The target is a bacterial 4-hydroxy-4-methyl-2-oxoglutarate aldolase.

Target sequence: MTDEATADVCDRLEGTARTCTAQLRLYGGRVRFGGVIDTVRCREDNVLVRTALSRPGQGRVLVVDGAGSLRTALLGDALALLARDNGWSGVIVHGAVRDVARLRELDFGMAALGSNPHRSGKAGTGTAGEPVSFGEVVFTPGDTVHVDEDGVVLVPRGAD

Starting minibinder: SLKDGEVRISPSFMIDPDYEGKLFAFVILEILYKDDGQEFRRLVVFARIPKDEFDESYLDKSINVTVTVLGKEYPVTVPLSELLEWVKNN

Predicted structure:
Amino acid sequence: MTDEATADVCDRLEGTARTCTAQLRLYGGRVRFGGVIDTVRCREDNVLVRTALSRPGQGRVLVVDGAGSLRTALLGDALALLARDNGWSGVIVHGAVRDVARLRELDFGMAALGSNPHRSGKAGTGTAGEPVSFGEVVFTPGDTVHVDEDGVVLVPRGAD
Amino acid sequence: SLKDGEVRISPSFMIDPDYEGKLFAFVILEILYKDDGQEFRRLVVFARIPKDEFDESYLDKSINVTVTVLGKEYPVTVPLSELLEWVKNN
Repeated sequence: MTDEATADVCDRLEGTARTCTAQLRLYGGRVRFGGVIDTVRCREDNVLVRTALSRPGQGRVLVVDGAGSLRTALLGDALALLARDNGWSGVIVHGAVRDVARLRELDFGMAALGSNPHRSGKAGTGTAGEPVSFGEVVFTPGDTVHVDEDGVVLVPRGAD
Repeated sequence: SLKDGEVRISPSFMIDPDYEGKLFAFVILEILYKDDGQEFRRLVVFARIPKDEFDESYLDKSINVTVTVLGKEYPVTVPLSELLEWVKNN
């Protein structure tokens, strides 16, 4: 259960917790969330995002490095609902989402750079399960994230 | 469940349309491993094939890849007969 406020995590784990400088917005109805992370790297292509979220989440957060692209959405309401129903705590998207009005109604954590109504491609490029970097933080599978209205805090595996 | 240090590698398949509705089969390698008591999952897409190109000519073909997990190399062979059977049923 990872509903501790990000500021409190930073105070408690000063020197080990890392803060993400990417200015993410909260799009989902769950405005405080967290968990052990899995990762995807992709650019304007959501095949691996869908594949990952189609597996059991077990309370994890998927961190998606979409290369900061706001040209197409990597995730919308249908995929967010699938992820919630599969037991994911939420998703962090370094990129865009869509169906914002519907996402707001979903009890699911969603942080993203912005929105765009255009869907992503399906070429199947990218990687999943490897470290990704954005916002001056390296997100490594097995780390824990805490997310709220102040931002994103990463706690390395074994540091808490 | 995995034992510590265990690596389980298996093919996984998915069908998805492109922008114009043409169906493609994706061959995805799911890599499950356990390190220091924690389970991890990697996904690698190594084939994207138009669904309408699958036929019996693929029965004797395989995809060969090598993946590295926890510093070790694992050769993997994916018989395309498995994908063809999957596509016929989906």

Every structure and every effect on binding described here is a computational prediction, not a measurement.

## Mutant 1

F26->Y + Q38->E + F40->Y + R42->S seems, in the prediction, to hurt binding badly. In the starting binder, F26 rests on target V47, Q38 hydrogen-bonds to the backbone of target G142, F40 lies against target P141, G142 and R157, and R42 forms a salt bridge with target E130. The mutant cannot be placed reliably, so we cannot tell which swap does the damage. The start remains the working design.

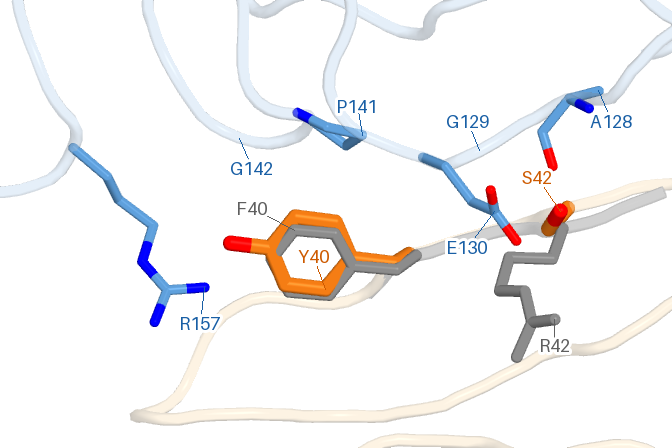
F40->Y and R42->S laid onto the earlier pose, with old side chains gray, new ones orange, and target residues, including E130, P141 and R157, blue. Throughout, dashed lines are the polar contacts of just the one model drawn; some don't hold up in repeat predictions, and the text doesn't count them.

## Mutant 2

The model says I28->V + Q38->M greatly weakens the interface. Valine shortens the side chain that meets target T51, and methionine cannot make glutamine's hydrogen bond to target G142. Either loss could matter, but there is no trustworthy pose to inspect. Neither swap is kept.

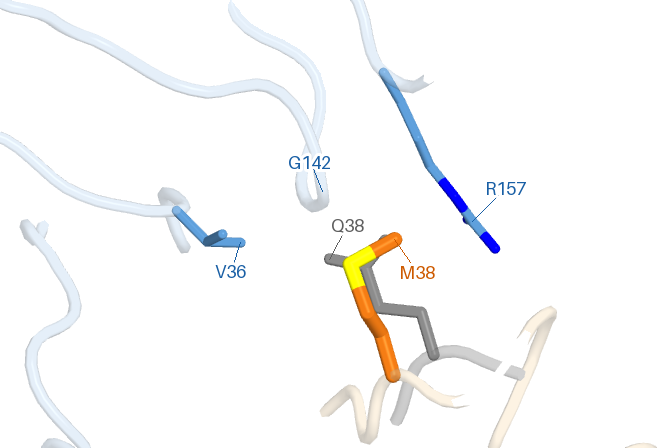
Q38->M beside target V36, G142 and R157.

## Mutant 3

The binder with P17->E is predicted to be a much stronger hit than the working design. Its own contacts hardly explain this: proline only grazes target K122, and glutamate only grazes that residue and R119.

Nearby, binder D18 takes over from Y19 in making a backbone hydrogen bond to target R119 and settles against K122, while binder S12 gains a hydrogen bond to target R55. Proline fits strands poorly, so removing it may let the first strand sit better. The swap is carried forward.

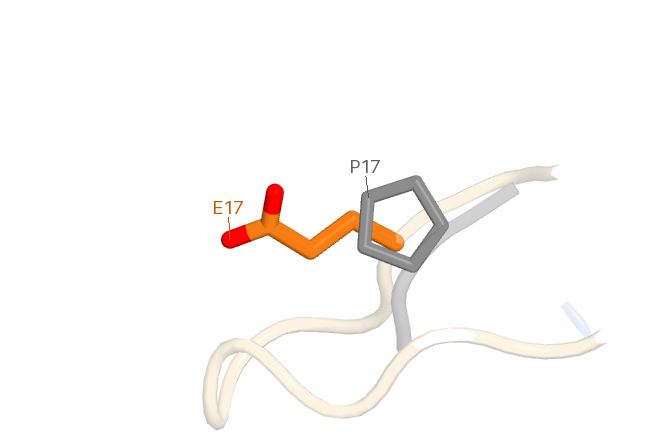
P17->E, with no target residue close enough to be drawn.

## Mutant 4

With D16->L + Q38->M, the modelled association with the target improves. Binder D16 gives up salt bridges to target R50 and K122, but leucine still touches both and also reaches V47, plausibly using the hydrocarbon stems of those charged side chains as a greasy surface. At binder position 38, methionine trades a hydrogen bond to target R157 for contact with G142, while staying against R157. The credit cannot be divided, and both swaps are kept.

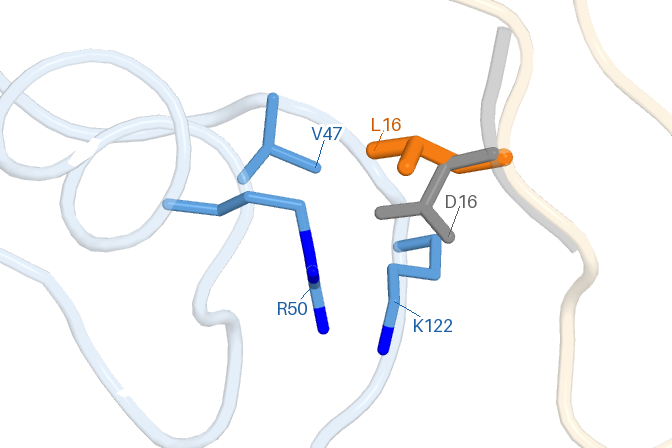
D16->L among target V47, R50 and K122.

## Mutant 5

F26->E brings a large loss in predicted affinity. The phenylalanine, on the binder's second strand, lies against target V47 and K122, and with glutamate there the model finds no convincing placement. A nearby lysine is evidently not enough to make an acid welcome, probably because this spot needs nonpolar contact. F26 stays.

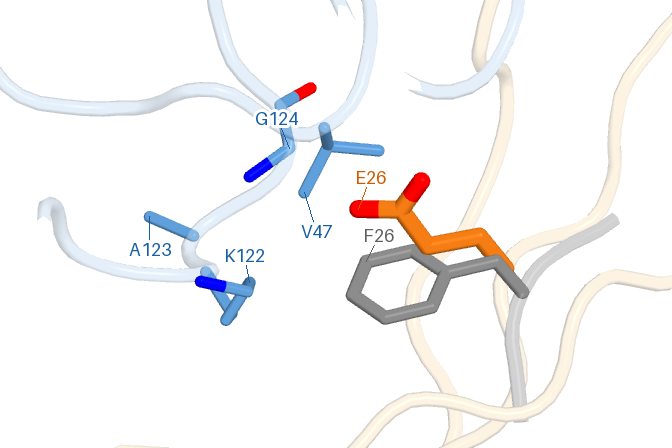
F26->E laid onto the earlier pose, near target V47, K122, A123 and G124.

## Mutant 6

Y19->D + L43->F + D52->P + Y58->F seems not to matter for predicted binding. On the binder's third strand, F43 keeps leucine's contacts with target T51, A52 and A128, including the main-chain hydrogen bond to A128, and extends to R55. Binder D19 only skims target H118 to S120, where tyrosine leaned on H118. Binder loop positions 52 and 58 make no lasting contact. The working design is unchanged.

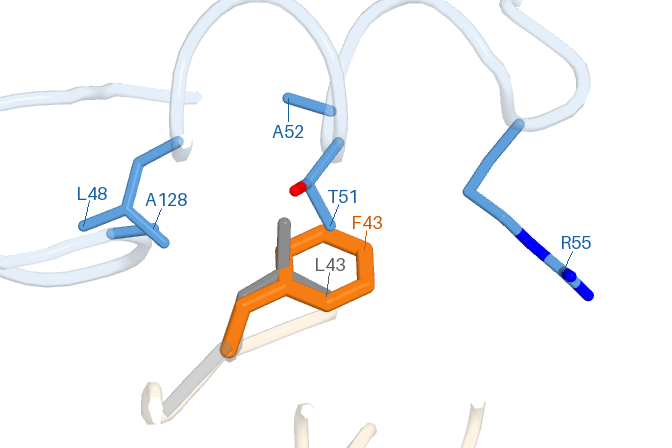
L43->F with target T51, A52, R55 and A128.

## Mutant 7

According to the model, S12->I strengthens the interface. By now this first-strand serine has no steady partner, whereas isoleucine lies against target R55, so a nonpolar group may again be using an arginine's long stem. Binder E17 also gains a salt bridge to target R119, and binder R41 no longer holds its charge close to target R55, although binder R42 loses touch with target G129. I12 joins the working design.

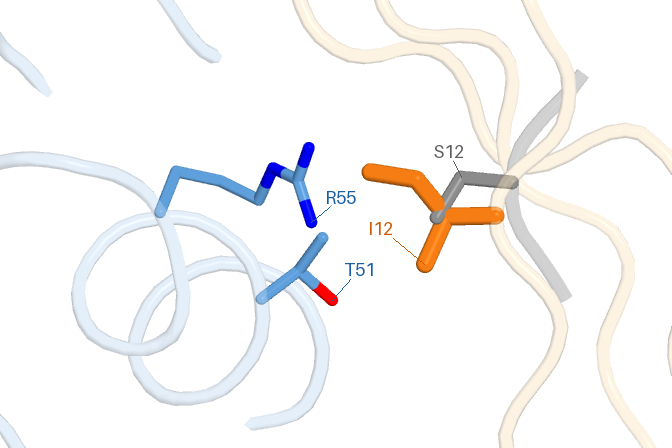
S12->I next to target T51 and R55.

## Mutant 8

The binder with Y19->Q is a comparable hit to the working design in the prediction. Tyrosine in this loop touches target H118, R119 and G121. Glutamine instead hydrogen-bonds to the backbone of R119 and touches S120 and G121, while binder E17 adds a backbone hydrogen bond to target R119. This looks like an even trade of ring contact for polar contact, and the swap is not adopted here.

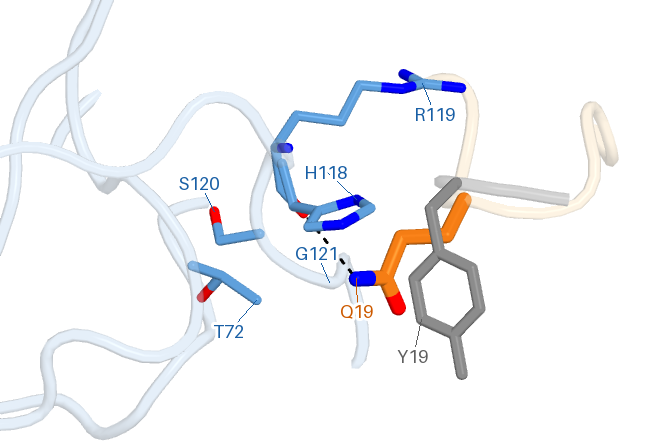
Y19->Q along target H118, R119, S120 and G121.

## Mutant 9

With F26->Y + I28->Q + D36->G + F40->Y, the computed association deteriorates sharply. Binder Y26 keeps target V47 and hydrogen-bonds to the backbone of K122, but binder Q28 only brushes target L48 and T51, where isoleucine sat against T51. Binder G36 loses the backbone hydrogen bond to target R157, and the ring at binder position 40 moves from target P141 to P131 and T140.

The whole pose shifts, costing contacts at binder I12, L16 and E17. Adding polarity at nonpolar contacts may be the cause, though no swap is isolated. All are dropped.

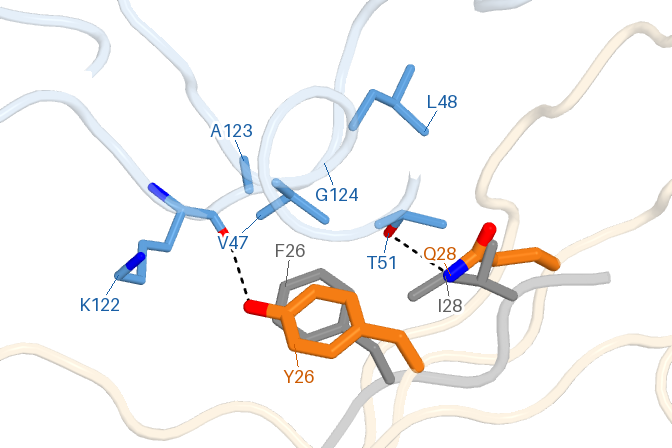
F26->Y and I28->Q near target V47, L48, T51 and K122.

## Mutant 10

For R41->Y, the calculation gives a loss in affinity. The third-strand arginine sits near the like charge of target R60, but it also forms a salt bridge with target D38 and hydrogen-bonds to the backbone of target P56. Tyrosine touches target D38 and R55 while making neither bond, and binder I12 and E17 lose their holds on target R55 and R119. The arginine's polar bonds appear to outweigh the repulsion, and it stays.

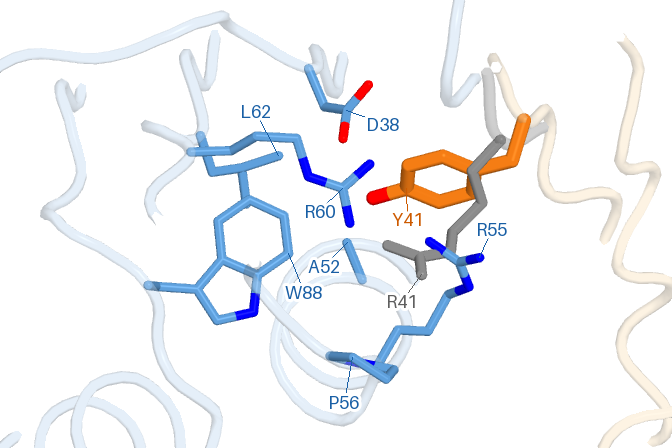
R41->Y among target D38, R55, P56 and R60.

## Mutant 11

Y19->Q + M38->Q + V44->I + L80->M appears to make no real difference to modelled binding. Binder Q19 again finds the backbone of target R119, and binder Q38 keeps target R157 while losing G142. Binder positions 44, on the third strand, and 80, in the helix, have no steady target contact before or after. The working design stands.

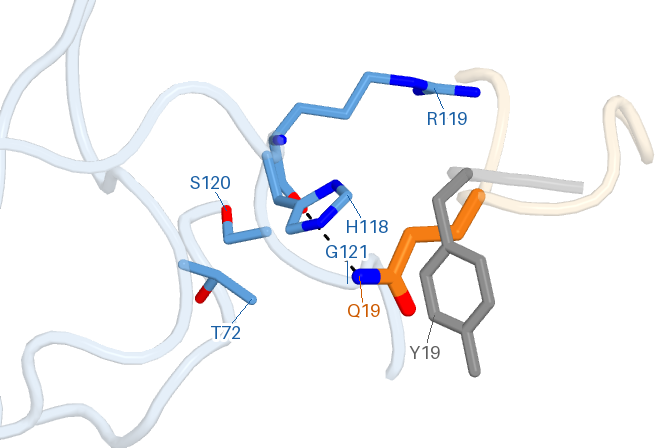
Y19->Q near target T72 and H118 to G121.

## Mutant 12

The model has E17->R + E20->N + I28->S + E30->R weakening the interface severely. The charge reversals remove the salt bridges from binder E17 to target R119 and from binder E30 to target R55, and serine gives up isoleucine's contact with target T51. The binder lands in a different pose, with R17 against target P131, V138 and T140 and the other new residues disengaged. Repulsion from the target's arginines is a reasonable suspect, but so is losing I28. Nothing is kept.

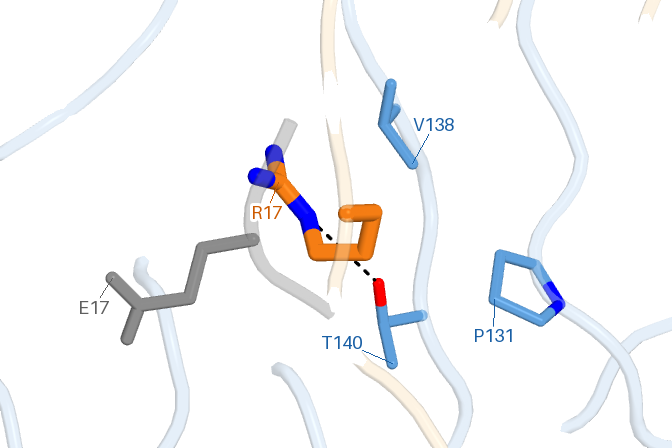
E17->R with the old binder laid onto the new pose, beside target P131, V138 and T140.

## Mutant 13

With L43->Y, the binder is expected to be about as strong a hit as the working design. Like phenylalanine, tyrosine preserves the contacts with target T51, A52 and A128 and the main-chain bond to A128, and it adds R55. There seems to be room for a single ring here, but no reward for it, even with new hydrogen bonds elsewhere. Leucine is retained.

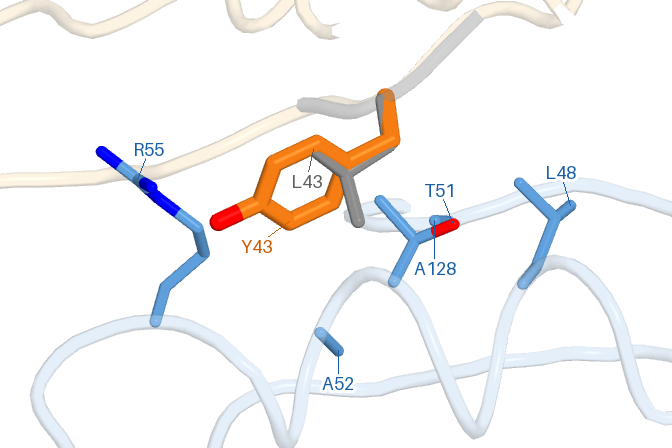
L43->Y with target T51, A52, R55 and A128.

## Mutant 14

With I12->Q + D36->Q + M38->W + L43->W, the predicted association falls off steeply. Binder Q12 scarcely reaches target R55. Binder W38 keeps target R157 but loses G142, and the binder backbone at 35 and 36 lets go of R157. Binder W43 touches the same residues as the smaller rings but lacks the main-chain bond to target A128. The tryptophans may be holding the backbone away, though the blame cannot be assigned. The mutant is set aside.

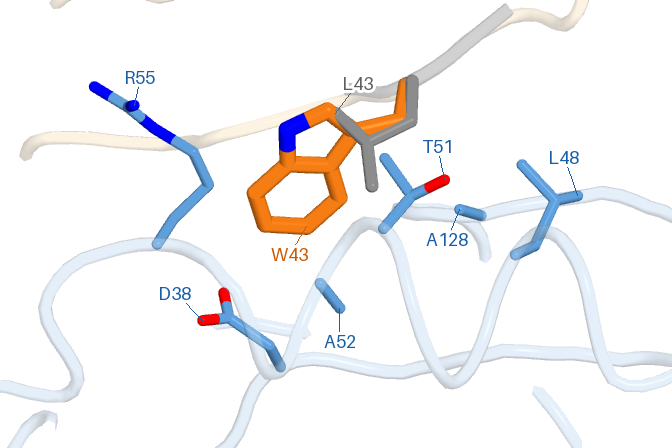
L43->W with target D38, T51, A52, R55 and A128.

## Mutant 15

M38->F produces a large drop in computed affinity. As with tryptophan, the ring touches target R157 but not G142, and binder D35 and D36 lose their backbone hydrogen bonds to R157. Here a single swap is responsible, which suggests that a rigid ring disturbs the neighbouring turn where flexible methionine or glutamine fits. The swap is discarded.

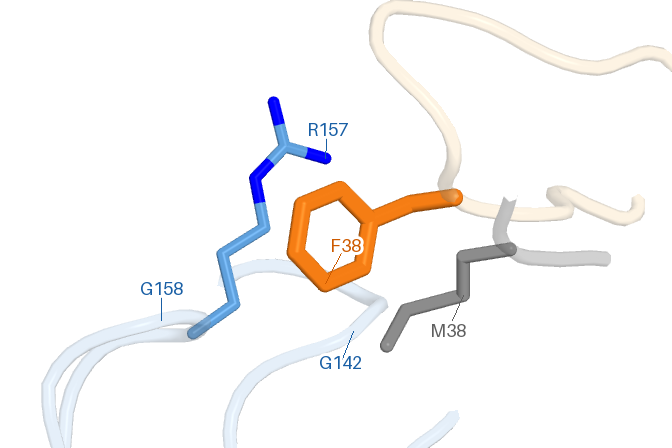
M38->F beside target G142, R157 and G158.

## Mutant 16

Y19->Q + M38->Q + V44->I + F54->V seems to help predicted binding. The contact changes repeat those of mutant 11: binder Q19 hydrogen-bonds to the backbone of target R119, binder E17 adds a backbone bond to the same residue, and binder Q38 rests on target R157. Binder I44 and V54 make no steady target contact.

This mutant differs from mutant 11 only in having F54->V and lacking L80->M. That points to an effect within the binder, which the interface contacts do not explain. All four swaps are carried forward.

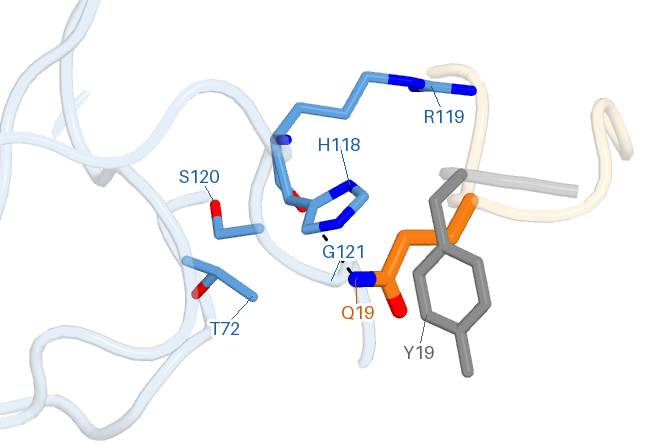
Y19->Q facing target H118, R119, S120 and G121.

## Mutant 17

The model says A47->K + E56->D leaves the interface about as strong as before. Binder position 47 is on the third strand and 56 is in a loop. Neither engages the target with either side chain, which probably accounts for the indifference. The swaps are not kept.

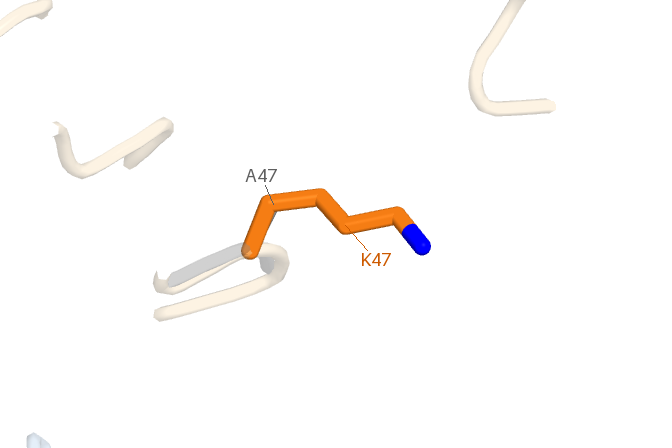
A47->K, with no target residue near enough to be drawn.

## What the target wants

The best design of the series is mutant 16: SLKDGEVRISPIFMILEDQEGKLFAFVILEILYKDDGQEFRRLIVFARIPKDEVDESYLDKSINVTVTVLGKEYPVTVPLSELLEWVKNN

It carries S12->I + D16->L + P17->E + Y19->Q + V44->I + F54->V, with position 38 back at glutamine. It is predicted to bind far better than the start, and its interface is modelled with confidence.

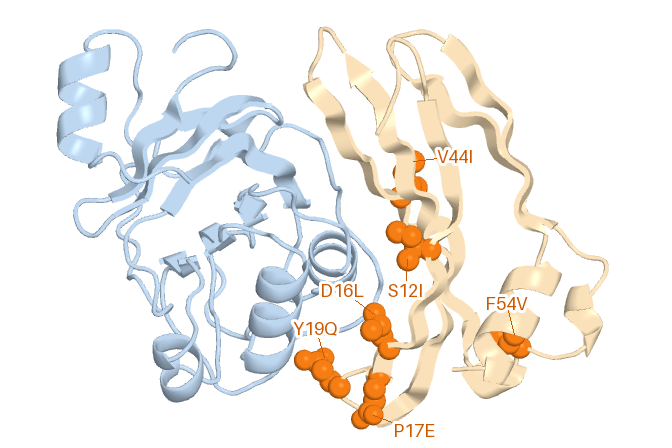
The final complex, with the target pale blue, the binder pale orange, and side chains that differ from the start as orange spheres.

The predictions favor a binder sheet with a nonpolar face against the target helix spanning V47 to A52 and its neighbours R55 and K122. Binder I12, M14, L16, F26, I28, L43 and V45 supply that face. Position 43 accepts leucine, phenylalanine or tyrosine, each preserving the main-chain bond to target A128.

Around this patch, they favor complementary charges: binder E17, E30 and D35 opposite target R119, R55 and R157, and binder R41 opposite target D38. Backbone hydrogen bonds secure the ends, from binder 17 and 18 to target R119 and from binder 35 and 36 to target R157, with binder F40 covering target P141. Binder position 38 suits a flexible glutamine or methionine, while 19 is tolerant.

On the evidence of single swaps, the things to avoid in the binder are proline at 17, glutamate at 26, an aromatic ring at 38 and tyrosine at 41. Smaller or polar residues at 28, tyrosine at 26 or 40, reversed charges at 17 and 30, and tryptophan at 43 also accompany large predicted losses, but only in combinations, so their individual costs remain uncertain.